# Mutations at the interface of an antibody Fv with phage tail tube protein GTA-gp10

## The starting design

The starting design is an antibody Fv modelled against a largely helical surface of GTA-gp10, a phage tail tube protein from Comamonadaceae. The target sequence may cover only one domain.

Target: MDHKNKNDDFEITPKLVFDLNLALYLDLVAALEGAGAITYRQMAARVLNISMDARADGEAGLSTVLEGVAKGFAGQSDGLSIELLKAARGLREDEAMGDIPMRPDLG

Starting design: VH: EVQLVQSGAEVKKPGASVKVSCKASGYNFDLTITHWVRQAPGQGLEWIGGIVPIDGYTVYRRKFQGRVTMTADTSTSTVYMELSSLRSEDTAVYYCARDIGGGILDVWGQGTLVTVSS VL: DVQVTQSPSSLSASVGDRVTITCRSSQSLQDIFGTNFLSWYLHKPGKAPQLLIYEASTRASGVPDRFSGSGSGTDFTLTISSLQPEDFATYYCMQGYTAPATFGQGTKVEIK

Computed backbone of the complex, before any changes:
Amino acid sequence: MDHKNKNDDFEITPKLVFDLNLALYLDLVAALEGAGAITYRQMAARVLNISMDARADGEAGLSTVLEGVAKGFAGQSDGLSIELLKAARGLREDEAMGDIPMRPDLG
Amino acid sequence: EVQLVQSGAEVKKPGASVKVSCKASGYNFDLTITHWVRQAPGQGLEWIGGIVPIDGYTVYRRKFQGRVTMTADTSTSTVYMELSSLRSEDTAVYYCARDIGGGILDVWGQGTLVTVSS
Amino acid sequence: DVQVTQSPSSLSASVGDRVTITCRSSQSLQDIFGTNFLSWYLHKPGKAPQLLIYEASTRASGVPDRFSGSGSGTDFTLTISSLQPEDFATYYCMQGYTAPATFGQGTKVEIK
């Protein structure tokens, strides 16, 4: 395919829609948390509850996404919100590109 | 060290209730779903329900709805499962287990034998 | 409810044998991200169940390399490449795709 233009590089995909909505949702939650209306622990709990209901309703895909969001609110490194931020900016100052003081036999 | 330590064996009569405890240590208990699973003699494993400890939110298997109550005490990192209106078929070893996400039960308690006999 | 069925119900094997256990689900256990919500547990009498494999093929921490899982959708396999004395136990698959979580009936692996 040798005649693609620059506009073909921008595609509205399910991942793009998900990332956009998650980013907007997280901005709203951050504003509410900054105003003292909620805490991130409260949001983690609420989202976990929804994930359990989603699984009970046979919505495993939705439940999986909600678990990831809850982990993000809980500050866990494998949370979706952390992955989204890192991927969107490409700014990973704590990547293992720094000094490696020990051999690969680190436990 | 991640551990789940359960209360000791119980002997009950039909119609009574039993409350089993599961004390957690070594992880973020409040925001980790805890499940209960049982195994009757000669049978396989059967899921009973799960709880979010921080707010006490629960989902129960339908057959236990109305007879089971799960609660959590975040100050002691302990989950409780109470099963009422006991029948002989409720005789089983009851396990608690933590869910690290996606229904993955990586650490289990040692089990609590509940015997229901007249 | 989603049913998972194991085969065989029991088997006899010798140390060093390759053992294969299958698990079939009544519906697909794969989500829209390609994750399969199928896990394998080892259970010995008087002991707590032990997680071996999760997400069909991922080995849990501390589980020896001789244990492997494969499959997707509705058909899954646990393989023990070279059976060891400590591997004689009952093995369960479990689906975590939807509540209620459900377990296979178990496969008892006995010494020949």

Binder residues are labelled HC (heavy chain) or LC (light chain) and numbered sequentially along each chain. Every structure and binding outcome described here is a computational prediction, and none is measured.

In CDR-H1, HC D30 forms a salt bridge with target R41, and HC L31 rests against target A44 and A45. HC I33 and the CDR-H2 loop cover target L48 and M52, while the CDR-H3 backbone hydrogen-bonds to target E67 and K71. The light chain meets the target between R55 and T64.

Each mutant is made from, and compared with, the best design so far, called the parent.

## CDR-H1 and CDR-H2

HC Y57->R is predicted to diminish binding sharply. In the parent, this CDR-H2 tyrosine lies against target N49, M52 and D53 and hydrogen-bonds to D53. Arginine could in principle pair with the aspartate, but the mutant cannot be placed reliably on the target. Loss of the ring's broad packing surface is a possible cause, and the parent is kept.

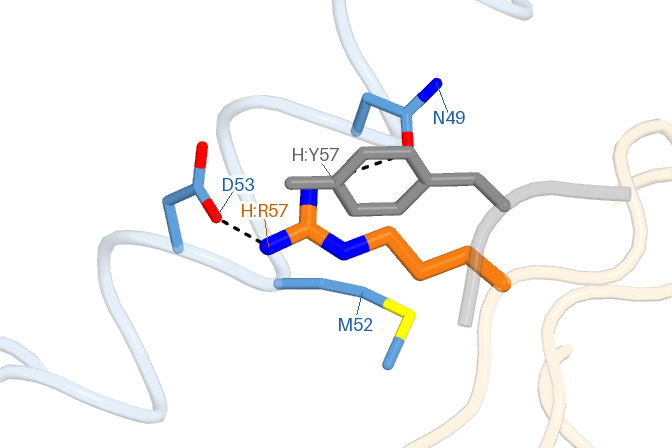
HC Y57->R near target N49, M52 and D53, with the old side chain in gray, the new one in orange and target residues in blue. Each close-up shows one of several predicted models, with close polar atoms joined by dashes; the text follows the consensus of the predictions, so the two can differ.

HC L31->Q scores far below the parent and is discarded. The CDR-H1 leucine covers target A44 and A45, whose methyl groups offer no hydrogen-bonding partner to a polar amide. This suggests that the site prefers a nonpolar residue, although the mutant's model is too uncertain to show what glutamine does.

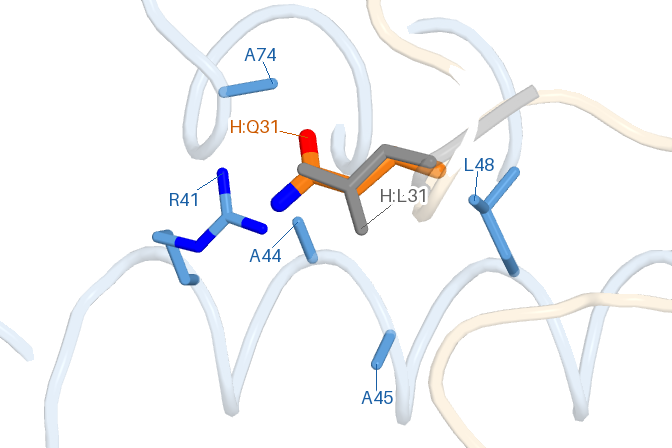
HC L31->Q, overlaid on the parent's pose, with target R41, A44, A45, L48 and A74.

With HC V52->L/Y57->R, predicted affinity is essentially unchanged, and the parent stays. HC L52 contacts target L48 and M52 as valine does. HC R57 lies against target M52, hydrogen-bonds to N49 and forms a salt bridge with D53. The pose shifts, and HC V59 loses contact with target M52. Since the arginine alone fares much worse, the longer leucine appears to compensate, perhaps by supporting a pose that accommodates it.

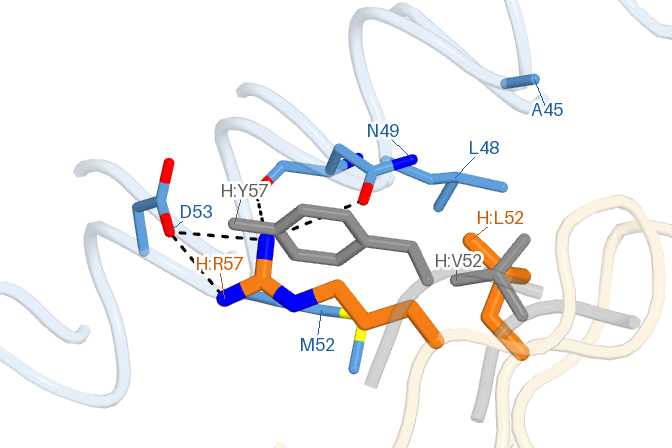
HC V52->L/Y57->R with target A45, L48, N49, M52 and D53.

## Polar heavy-chain contacts and CDR-L1

HC G102->E scores level with the parent and is not retained. This CDR-H3 position hydrogen-bonds to target E67 through its backbone, and the bond survives the addition of a side chain. The glutamate also reaches target T64, with no evident net benefit.

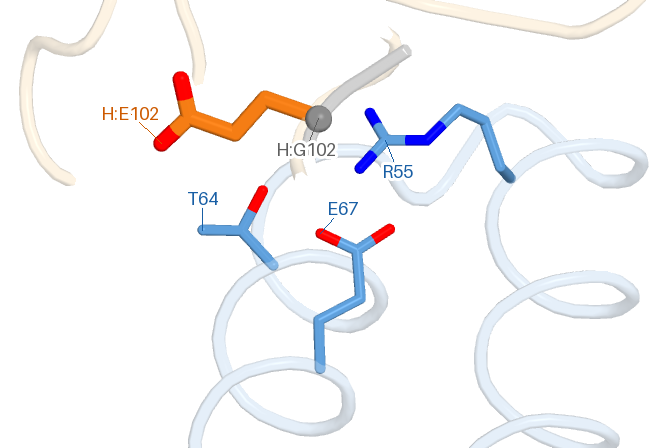
HC G102->E with target R55, T64 and E67.

With HC D30->W, the modelled interface deteriorates severely, so the aspartate stays. A large, neutral indole cannot reproduce the salt bridge from CDR-H1 to target R41, and no dependable pose emerges. The lost charge pair, the added bulk or both may be responsible.

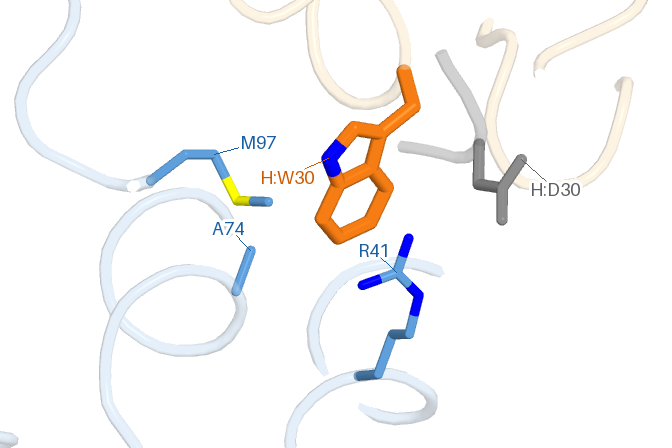
HC D30->W with target R41, A74 and M97.

HC D55->E/LC F37->Y is predicted to boost binding, and this mutant becomes the parent. In CDR-H2, HC D55 hydrogen-bonds to target N49, whereas the longer glutamate only grazes A45 and N49. In CDR-L1, LC Y37 keeps the phenylalanine's packing against target T64, extends it to A60, and adds hydrogen bonds to T64 and the A60 backbone. The contacts point to the new hydroxyl as a plausible source of the gain, but neither mutation is tested alone, so the credit cannot be assigned.

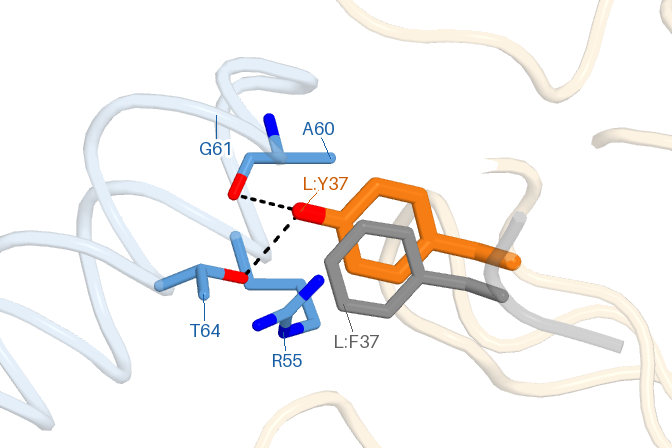
LC F37->Y with target R55, A60, G61 and T64.

## CDR-H3 and its CDR-H1 neighbor

Predicted affinity decreases steeply for HC I33->Y/G102->N, which is dropped. In the parent, HC I33 sits against target L48 and M52, and HC G102 makes its backbone bond to target E67. The mutant gives no trustworthy contacts. A tyrosine might crowd the nonpolar patch, and HC position 102 has already tolerated glutamate, but the two effects cannot be separated.

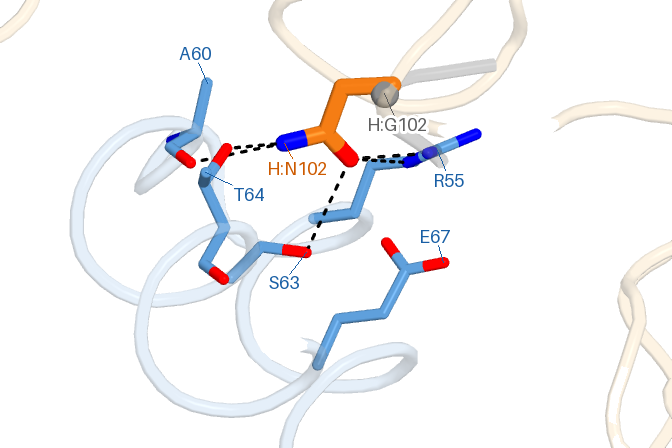
HC G102->N with target R55, A60, S63, T64 and E67.

HC I100->E leaves predicted binding about where it is, and the parent stands. Both residues hydrogen-bond to target K71 through the CDR-H3 backbone. Despite its complementary charge, the glutamate forms no salt bridge with that lysine in the model.

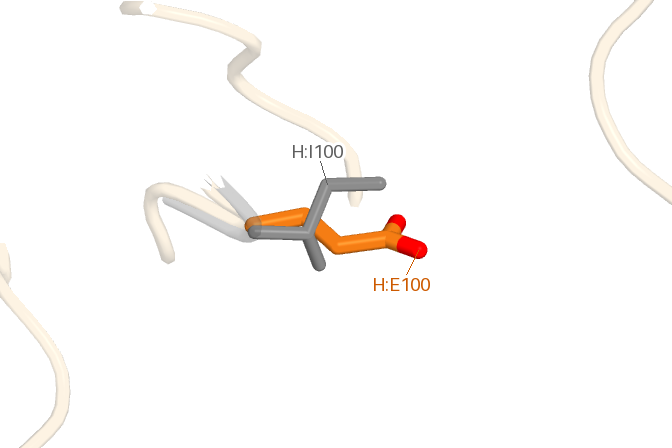
HC I100->E, with no target residue close enough to be drawn.

HC G102->R scores about the same as the parent and is not adopted. The backbone bond to target E67 persists, and the arginine gains contact with target T64 while bringing a positive charge near K71. Glycine, glutamate and arginine thus behave similarly here, as expected if the main chain supplies the useful contact.

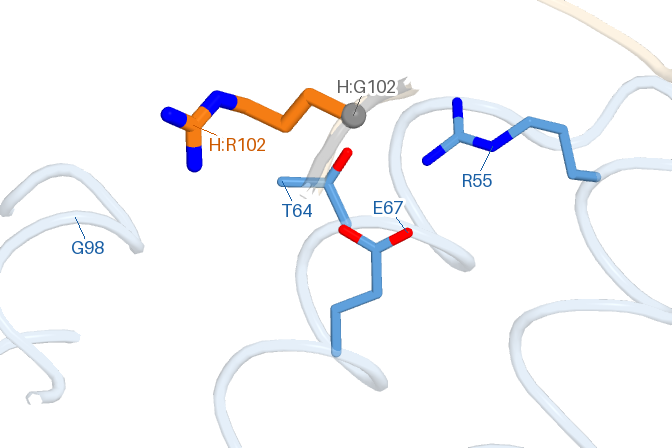
HC G102->R, with the parent overlaid on the mutant's pose, near target R55, T64, E67 and G98.

## CDR-H2 and CDR-L3

HC I54->Y/E55->Y is predicted to diminish binding greatly and is set aside. In the parent, HC I54 rests on target A45, and HC E55 lies at the margin of A45 and N49. Two adjacent aromatic rings may be too bulky where CDR-H2 meets the helix, but without a reliable pose this remains conjecture.

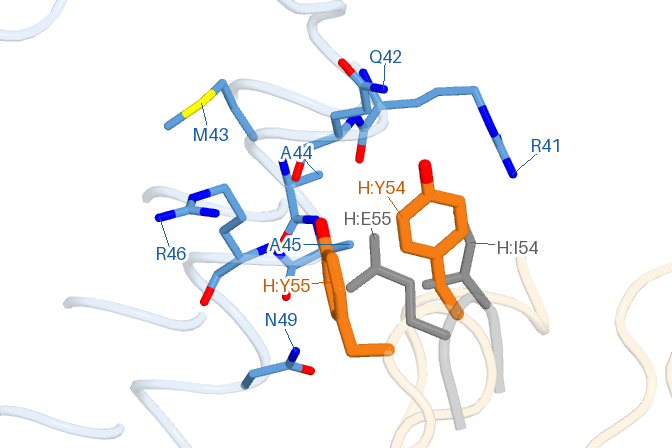
HC I54->Y/E55->Y, overlaid on the parent's pose, with target R41 through R46 and N49.

With HC V59->K, predicted affinity increases, and the mutation is carried forward. The CDR-H2 lysine contacts target M52 as valine does, and HC I54 gains contact with target R41. These small differences do not fully explain the result. Lysine may suit the site because its methylene groups can lie along methionine while its positive tip complements nearby target D53.

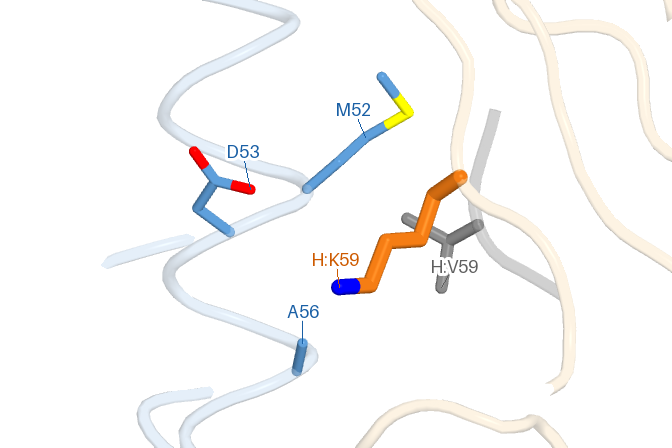
HC V59->K with target M52, D53 and A56.

HC Y57->A/LC Y97->P scores far below the new parent and is discarded. In this parent's model, HC Y57 lies against target A45, R46 and N49, and LC Y97 in CDR-L3 against target A60. The mutant loses both rings and has no well-defined pose. Proline could also distort CDR-L3, whose neighboring residues hydrogen-bond to target R55. Either mutation, or both, could account for the decline.

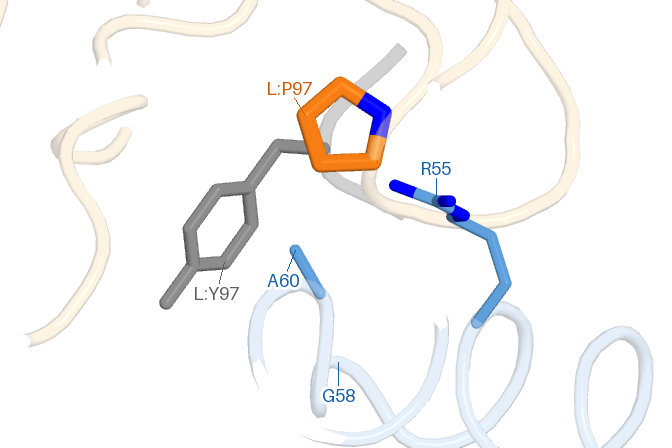
LC Y97->P, overlaid on the parent's pose, with target R55, G58 and A60.

With LC A99->Y, the modelled interface improves, making this mutant the parent. The CDR-L3 alanine touches target A56 and shares a main-chain hydrogen bond with R55, whereas tyrosine spreads across target M52, R55 and A56. The main-chain bond disappears, as does the bond from LC T98 to the backbone of target G58. The wider packing surface apparently outweighs these losses.

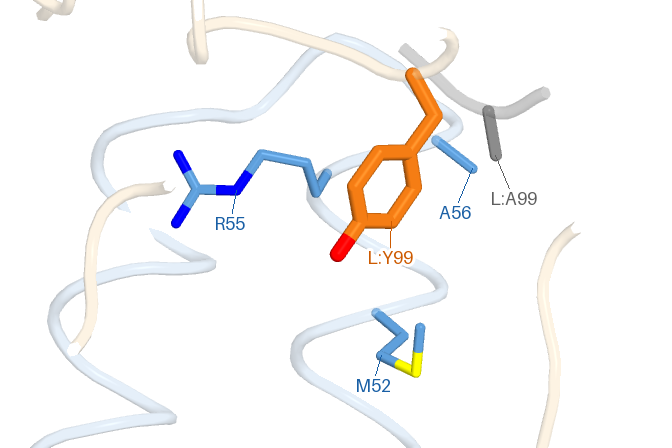
LC A99->Y with target M52, R55 and A56.

## The CDR1 loops and CDR-H3

HC N28->T/LC Y37->L makes no appreciable difference to predicted affinity, and the parent is kept. HC position 28 is peripheral, skimming target A74 as asparagine and R41 and Q76 as threonine. LC L37 lacks the tyrosine's hydrogen bonds to target A60 and T64 and only brushes R55 and A60, while LC D31 gains contact with target A60. The tyrosine's bonds therefore seem dispensable in this background, or else their loss is offset.

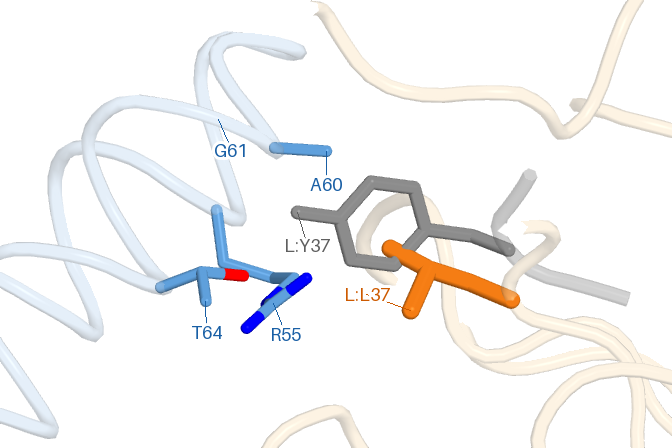
LC Y37->L with target R55, A60, G61 and T64.

HC I100->E, made in the current parent, scores on a par with it and is not retained. The backbone bond to target K71 is preserved, and the carboxylate lies near the like-charged target D78 without a clear penalty. The side chain seems to matter little in either background.

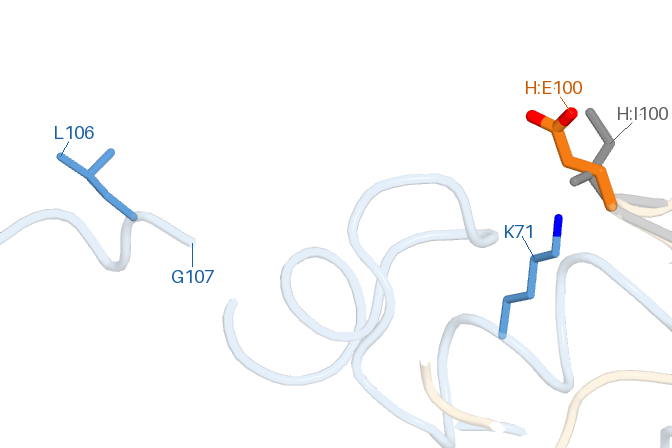
HC I100->E with target K71, L106 and G107.

## The interface as a whole

The best design is HC D55->E/HC V59->K/LC F37->Y/LC A99->Y. It scores far above the starting design, and its interface is predicted with moderate confidence. In this model, HC K59 lies against target M52, D53 and A56 and forms a salt bridge with D53.

Best design: VH: EVQLVQSGAEVKKPGASVKVSCKASGYNFDLTITHWVRQAPGQGLEWIGGIVPIEGYTKYRRKFQGRVTMTADTSTSTVYMELSSLRSEDTAVYYCARDIGGGILDVWGQGTLVTVSS VL: DVQVTQSPSSLSASVGDRVTITCRSSQSLQDIFGTNYLSWYLHKPGKAPQLLIYEASTRASGVPDRFSGSGSGTDFTLTISSLQPEDFATYYCMQGYTYPATFGQGTKVEIK

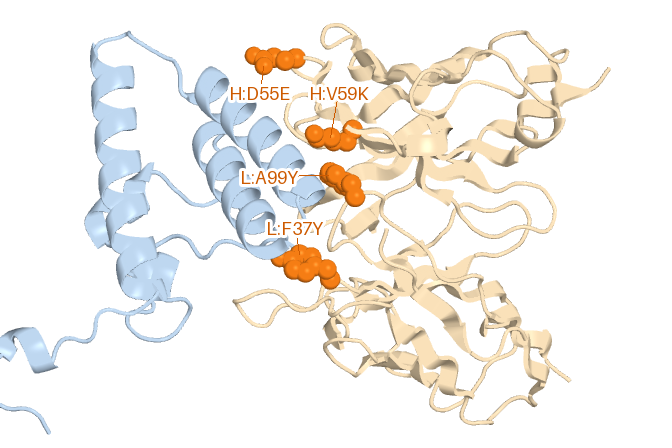
The whole complex of the best design, with the target in pale blue, the binder in pale orange and side chains that differ from the start as orange spheres.

The predictions favor a binder that covers target A44, A45, L48 and M52 with aliphatic side chains at HC positions 31, 33, 52 and 54. Complementary charges flank this patch, with HC D30 facing target R41 and HC K59 facing target D53. Tyrosine is favored at HC position 57, where arginine is tolerated only alongside HC L52, and at LC position 99, where it extends the packing around target M52. Tyrosine at LC position 37 suits target A60 and T64, although its individual contribution is unresolved. HC positions 100 and 102 bond through their backbones, and the charged side chains tried there bring no predicted gain.

The predictions argue against a polar residue in place of HC L31 and a bulky neutral one in place of HC D30. On the less specific evidence of paired mutations, they also disfavor adding aromatic bulk at HC positions 33, 54 and 55, and removing the rings of HC Y57 and LC Y97.